A site built from helices rich in leucine, valine, alanine and glycine, with arginines scattered among them, poses a problem of both shape and charge. A binder has to cover an uneven, oily surface while accommodating charged groups that are costly to take out of water. The target here, an ESX-1 secretion-associated protein from Nonomuraea, presented such a site to an 86-residue minibinder that lay against it with two helices.

Target sequence: MEFDGVVYSKSELRRLARGTSDVAGRVSGTGARYETSASAARTAVGDDDYGRGYRQARGTRLDAIGAGLDLLAGALGRQESRLLRALRTYRDGDDASTIRG

Starting binder sequence: NRFKIRENILKEAIRLANAALVMFRTLLEIPKNGAPKDKAYQAELRGLIKFVQGLKGDLQTQAALTAKDTKAADKAERRARGEPVD

Structure prediction before any mutation:
């Protein structure tokens, strides 16, 4: 019989939910700072040969990174919501109970 | 220089991607009480891990390009001050 499963206490689930929320907020904030930096770079780089080369080399990737950070923040938020829902159900039971799906 | 600030933003994003990977892998390890394994949820979490691994790769590539820009800017500034450059 395998022993690789992990049983989480109510306090551990609460800690995981708070940690997930914290990382989601930091991703969102870093994403906003990233978008500001990308927008400033596009504006500052002008329309000469250097500016066109910069946009061509990095333009699509800059957009993809911004979108990826937004999607990551959303995915983390959904996992936080699942943890908070599990904790509400858990509140009707003992502290030693595992997450219910 | 502005490339250094951008490089630091990218490094922070990489740290957060790594933290997200830890959290998604932790969620994969939580057993479902009294129910068969939820294969759809496990597949969702594995898809998120793969997504974040791809995003981290893109971030690392962009950070390396930005580091090249930082070095080029620093070298130009040192030359303008009359400092030796290689």
């Amino acid at each position: 019989m395998e022993f690789d499963g992990v049983v989480y206490s109510k306090s551990e689930l609460r800690r995981l939910a708070r940690g997930t929320s914290d990382v989601a907020g930091r991703v969102s904030g870093t994403g906003a700072r990233y978008e500001t930096s990308a927008s400033a770079a596009r504006t500052a780089v002008g329309d000469d040969d250097y500016g066109r080369g910069y946009r061509q080399a990095r333009g699509t990737r800059l957009d993809a990174i911004g979108a990826g950070l937004d999607l990551l923040a959303g995915a983390l938020g959904r996992q936080e919501s699942r943890l908070l829902r599990a904790l509400r159900t858990y509140r009707d039971g003992d502290d030693a109970s595992t997450i219910r799906g | 220089n502005r490339f250094k600030i951008r490089e630091n933003i990218l490094k922070e994003a990489i740290r957060l991607a790594n933290a997200a990977l830890v959290m998604f892998r932790t969620l994969l390890e939580i057993p479902k009480n009294g129910a068969p394994k939820d294969k759809a949820y496990q597949a969702e979490l594995r898809g998120l891990i793969k997504f974040v691994q791809g995003l981290k790769g893109d971030l690392q590539t962009q950070a390396a390009l930005t580091a090249k820009d930082t070095k080029a800017a620093d070298k130009a500034e040192r030359r303008a001050r009359g400092e030796p450059v290689d």

Every complex described here was a computed model, and every outcome a prediction drawn from such models rather than a measurement. Each trial altered the best design so far, called the incumbent, and was compared with it.

## Trial 1: Leu55 to Met

Leu55, in the binder's second helix, rested on target Gly68 and Leu72. Changing it to Met left predicted binding about the same, and the starting design remained the incumbent. Met kept both contacts and also reached target Leu69, which suggested that either flexible, nonpolar side chain could fill this space.

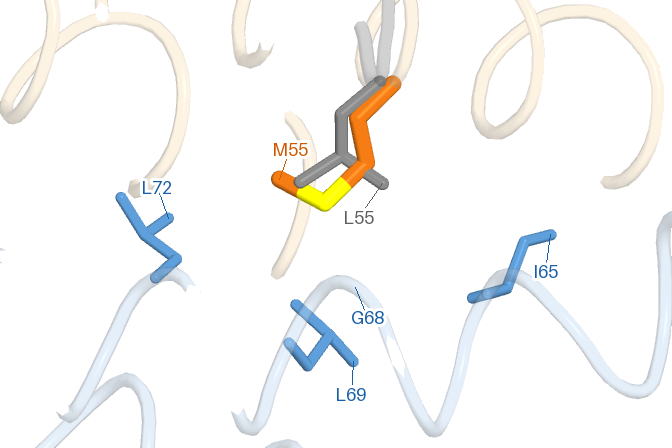
Binder Leu55 to Met, with the old side chain in gray, the new one in orange, and target Ile65, Gly68, Leu69 and Leu72 in blue. Dashes in these pictures mark polar contacts in a single prediction; the discussion ignores those that don't recur across predictions.

## Trial 2: Ala13 to Ser

Ala13, in the binder's first helix, only grazed target Thr30 and Leu69. With Ser there, predicted binding was much weaker, and Ala stayed. The variant could not be placed reliably on the target, so its contacts were unknown. A hydroxyl may have been unwelcome beside a leucine, and Ser also favors helices less than Ala does.

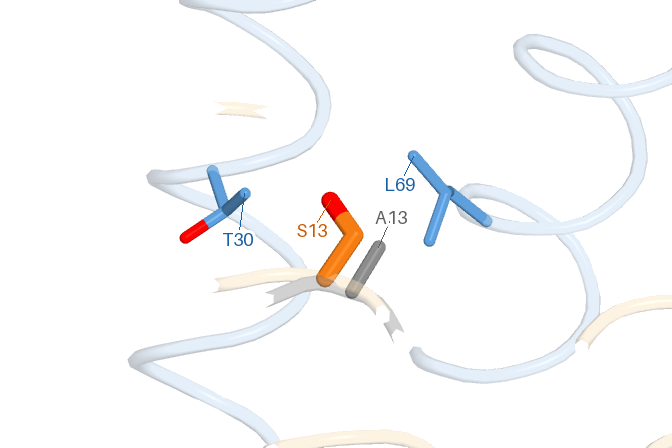
Binder Ala13 to Ser, beside target Thr30 and Leu69.

## Trial 3: Met23 to Ile

Further along the first helix, binder Met23 lay across target Gly19, Thr20 and Val23. The substitution to Ile was predicted to strengthen binding greatly, and this variant became the incumbent. Ile gave up target Gly19, kept Thr20 and Val23, and added Leu76. Its compact, branched side chain probably fitted better between the target helices, with less flexibility to lose on binding.

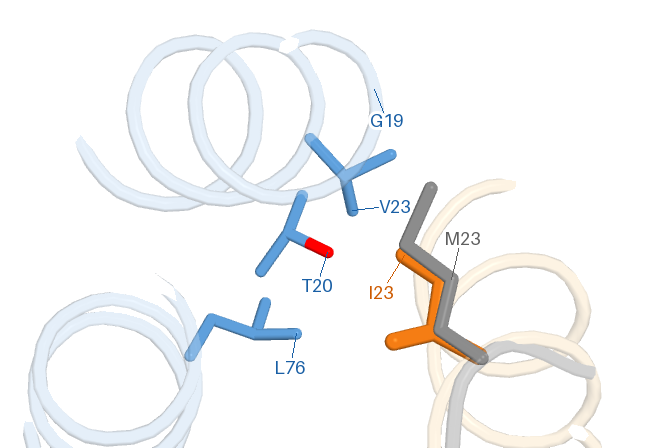
Binder Met23 to Ile, among target Gly19, Thr20, Val23 and Leu76.

## Trial 4: Ala20 to Gln

The methyl group of binder Ala20, in the first helix, sat against target Leu72 and Leu76. The Gln variant was expected to be a far weaker binder and was dropped. Gln touched both leucines and target Val27, but amid other shifts, binder Phe24 lost its contact with target Leu72. The longer side chain likely crowded a closely packed spot.

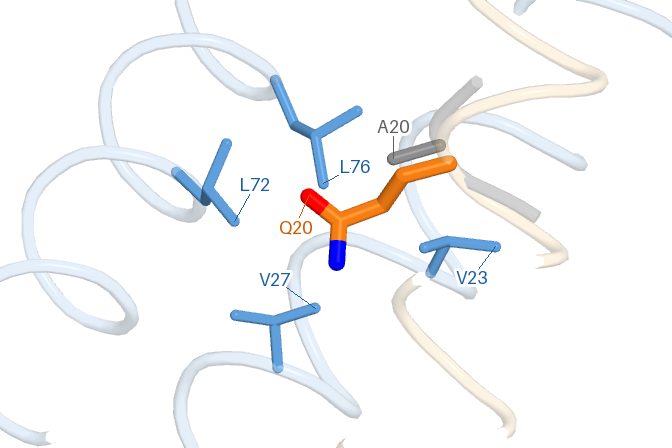
Binder Ala20 to Gln, with target Val23, Val27, Leu72 and Leu76.

## Trial 5: Pro36 to His

Pro36, in the loop between the binder's helices, had no lasting contact with the target. His made no real difference to predicted binding, so Pro was kept. The new ring merely brushed target Phe3, apparently too lightly to matter.

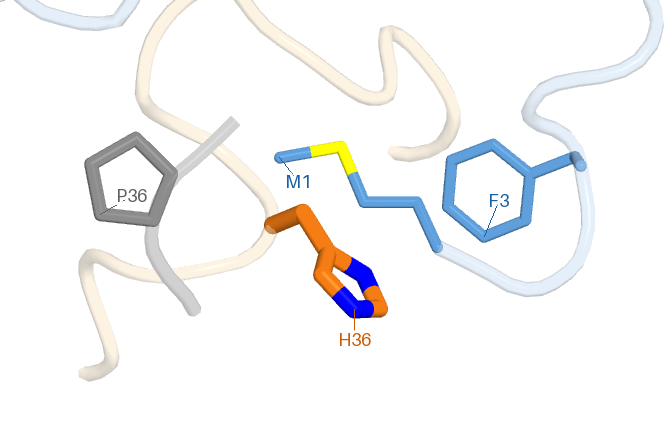
Binder Pro36 to His near target Met1 and Phe3, with the old binder superimposed on the new pose.

## Trial 6: Tyr41 to Ala

Binder Tyr41, in the second helix, hydrogen-bonded to target Gln79 and leaned on both it and Arg82. Trimming it to Ala left predicted binding essentially unchanged, and the incumbent stood. Ala scarcely reached target Arg82, but binder Leu45 now met target Gln79, and binder Leu27 met target Leu16. These contacts may have compensated, or the original hydrogen bond may have been worth little.

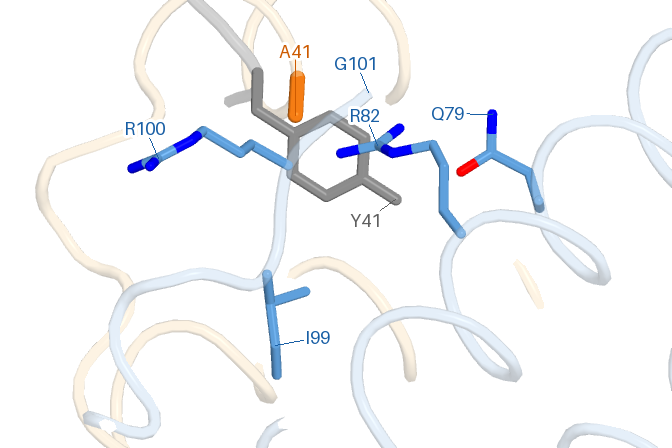
Binder Tyr41 to Ala, with target residues including Gln79 and Arg82.

## Trial 7: Ala20 to Leu

Binder Ala20, tucked against target Leu72 and Leu76, was next changed to Leu. Predicted binding was far weaker, and Ala was retained. No dependable model of the complex emerged. Since nonpolar Leu fared poorly just as polar Gln had, size seemed the likelier problem than polarity.

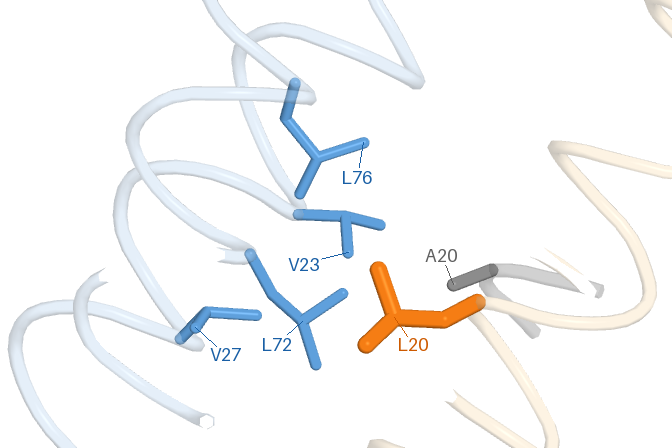
Binder Ala20 to Leu, with target Val23, Val27, Leu72 and Leu76.

## Trial 8: Leu27 to Glu

Binder Leu27, late in the first helix, contacted target Gln79 and Leu83. Glu in its place was predicted to weaken binding sharply and was not carried forward. It lay against target Leu16 and Leu83, where its carboxylate presumably lost water without gaining a charged partner.

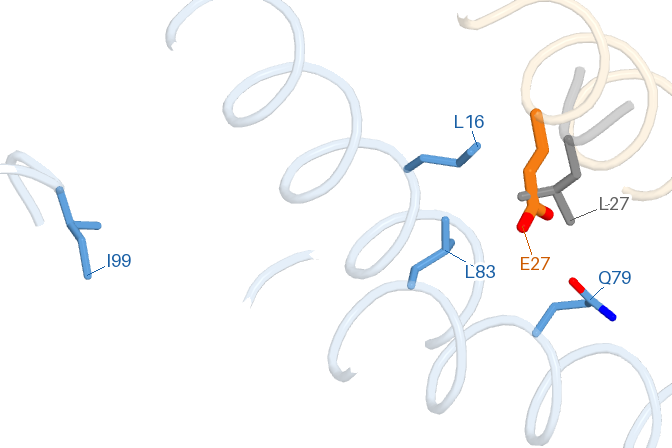
Binder Leu27 to Glu, near target Leu16, Gln79 and Leu83.

## Trial 9: Ile30 to Met

Near the end of the first helix, binder Ile30 touched Tyr8 in a target loop. The Met variant was expected to bind about equally well, and Ile stayed. Met touched the same ring, so this contact seemed to tolerate different nonpolar shapes.

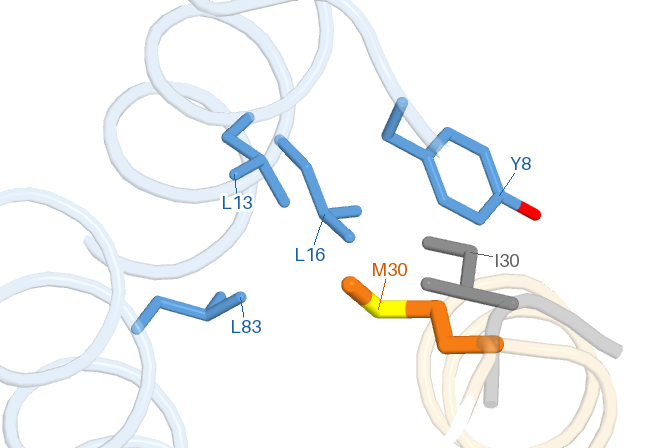
Binder Ile30 to Met, with target Tyr8, Leu13, Leu16 and Leu83.

## Trial 10: Leu10 to Trp, Ala20 to Phe, Lys32 to Phe

Three substitutions entered the binder's first helix together. Leu10 had rested on target Tyr34 and Ala20 on target Leu72 and Leu76, while Lys32 had skimmed target Phe3 and Asp4. The combination was expected to be a much weaker binder and was discarded. Its placement on the target was uncertain. Crowding at position 20 would fit the earlier trials, but no single substitution could be blamed.

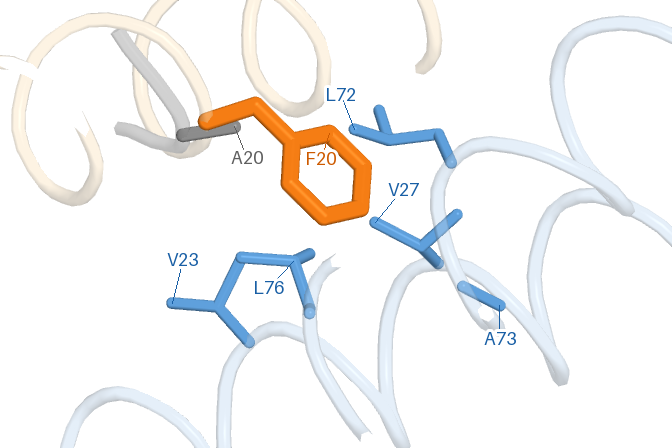
Binder Ala20 to Phe near target Val23, Val27, Leu72 and Leu76, with the variant overlaid on the earlier design's pose.

## Trial 11: Ile9 to His

Binder Ile9, in the first helix, lay against target Arg33 and Tyr34. With His, predicted binding was weaker, so Ile remained. His kept both partners, and nearby binder residues even gained contacts, so the contacts did not explain the result. The more polar ring may have suited this surface less well.

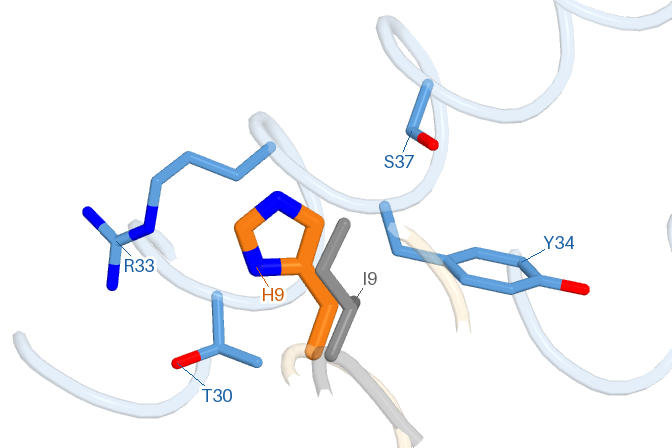
Binder Ile9 to His, beside target Thr30, Arg33, Tyr34 and Ser37.

## Trial 12: Phe3 to Leu

At the start of the first helix, binder Phe3 met target Tyr50 and Tyr54. Predicted binding held level with Leu, and Phe was kept. Leu made no consistent contact with the target, implying that the aromatic packing had contributed little in this design.

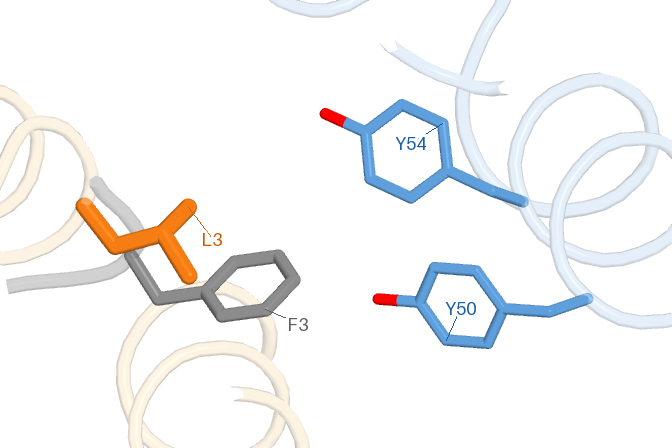
Binder Phe3 to Leu, with target Tyr50 and Tyr54.

## Trial 13: Gln62 to Glu

Binder Gln62, in the second helix, lay on target Leu62 and Ile65. Glu was predicted to strengthen binding, and the variant became the incumbent. It preserved that packing and formed salt bridges with target Arg58 and Arg61. Binder Thr66 also gained a hydrogen bond to target Arg58, and binder Thr61 a contact with target Arg61. The likely advantage was a complementary charge added with almost no change of shape.

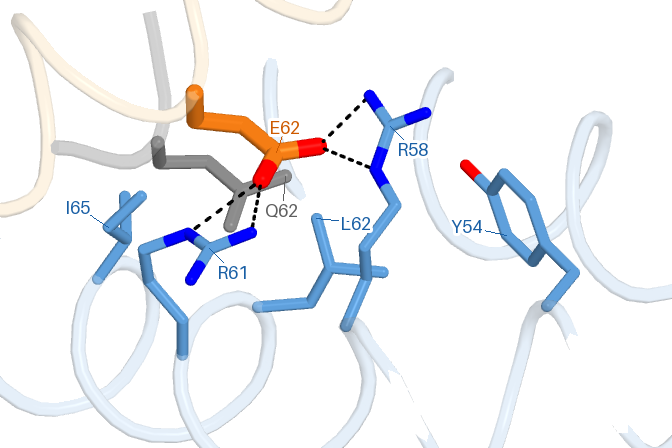
Binder Gln62 to Glu, among target Arg58, Arg61, Leu62 and Ile65.

## Trial 14: Ala13 to Lys

In the new incumbent, binder Ala13 sat against target Leu69. Lys was predicted to weaken binding and was not adopted. It reached target Thr30 and Tyr34 as well as Leu69, while binder Ile9 lost target Arg33. As with Ser, a polar group seemed ill-suited here, although the long hydrocarbon stem of Lys may have offset part of the cost.

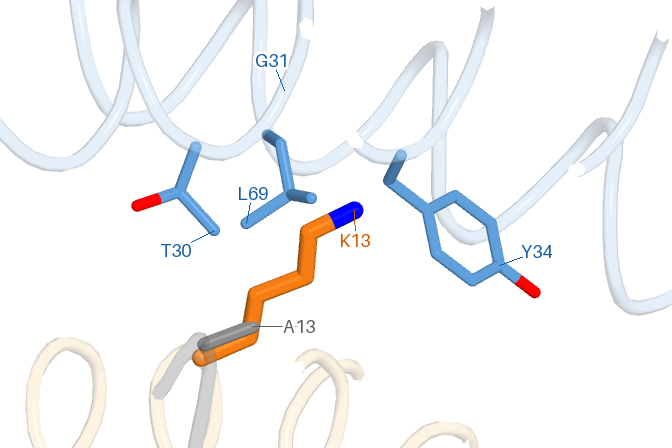
Binder Ala13 to Lys, with target Thr30, Gly31, Tyr34 and Leu69.

## Trial 15: Leu48 to Ile

Binder Leu48, in the second helix, covered target Ala75. Its isomer Ile gave similar predicted binding, leaving the incumbent in place. Ile covered the same alanine, so the position of the branch appeared unimportant.

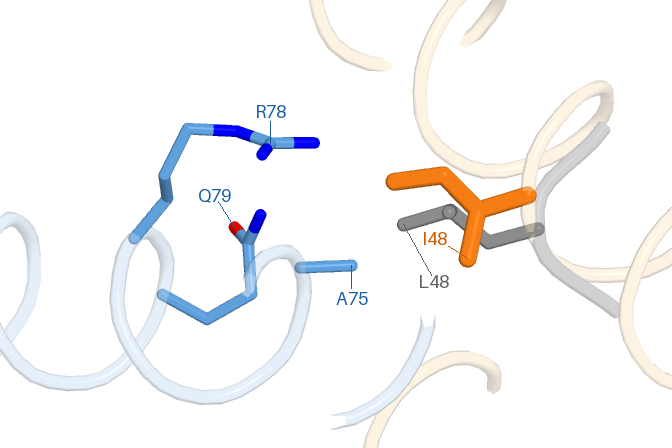
Binder Leu48 to Ile, near target Ala75, Arg78 and Gln79.

## Trial 16: Arg2 to Pro, Arg6 to Phe, Pro31 to Val

All three substitutions fell in the binder's first helix. Arg2 had just reached target Ala44, Arg6 had hydrogen-bonded to target Ser37 and touched Ala38, and Pro31 had no stable partner. Together they were predicted to strengthen binding, and all were carried forward.

Phe6 nestled among target Tyr34, Ser37, Ala38, Ala41 and Leu62, with a backbone hydrogen bond to Ser37. Pro2 lightly brushed target Ser37, Ala40 and Ala44, Val31 made no lasting contact, and binder Phe3 gained target Ala41 and Ala44. Burial of the new ring was a plausible explanation, but none of the substitutions was tested alone.

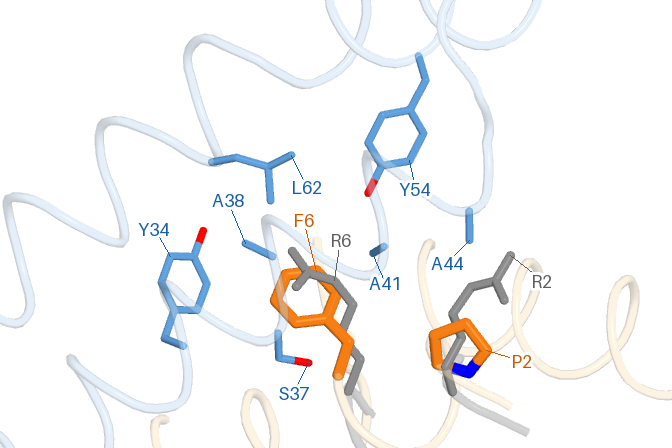
Binder Arg6 to Phe and Arg2 to Pro, with target residues including Tyr34, Ser37, Ala38, Ala41, Ala44 and Leu62.

## What the predictions favored

The best design combined Met23 to Ile, Gln62 to Glu, Arg2 to Pro, Arg6 to Phe and Pro31 to Val. It was expected to be a far stronger binder than the start, and its interface was modeled with confidence.

Final binder sequence: NPFKIFENILKEAIRLANAALVIFRTLLEIVKNGAPKDKAYQAELRGLIKFVQGLKGDLQTEAALTAKDTKAADKAERRARGEPVD

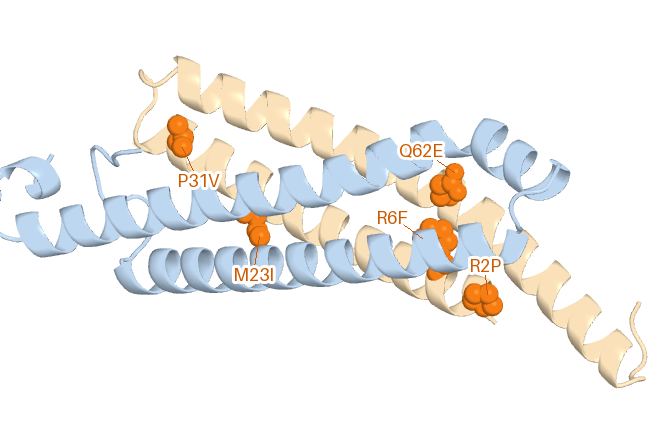
The final complex, with the target in pale blue, the binder in pale orange, and side chains that differ from the start as orange spheres.

The predictions favored a closely fitted nonpolar face on the binder's first helix: Ile at 9, Ala at 13 and 20, branched Ile at 23 and Leu at 27. Phe at 6 extended that face, though it was supported only in combination with Pro2 and Val31. On the second helix, Leu48, Phe51 and Leu55 supplied further packing, with similar nonpolar residues tolerated at 48 and 55. Glu was favored at binder position 62, facing target Arg58 and Arg61, while binder Glu44 and Asp69 formed salt bridges whose value went untested. The substitutions tried at binder positions 3, 30, 36 and 41 mattered little.

The models disfavored bulk at position 20, polar side chains at 9 and 13, and an acid at 27. Negative charge was predicted to strengthen binding where it met the target's arginines, and to weaken it where it met only leucines.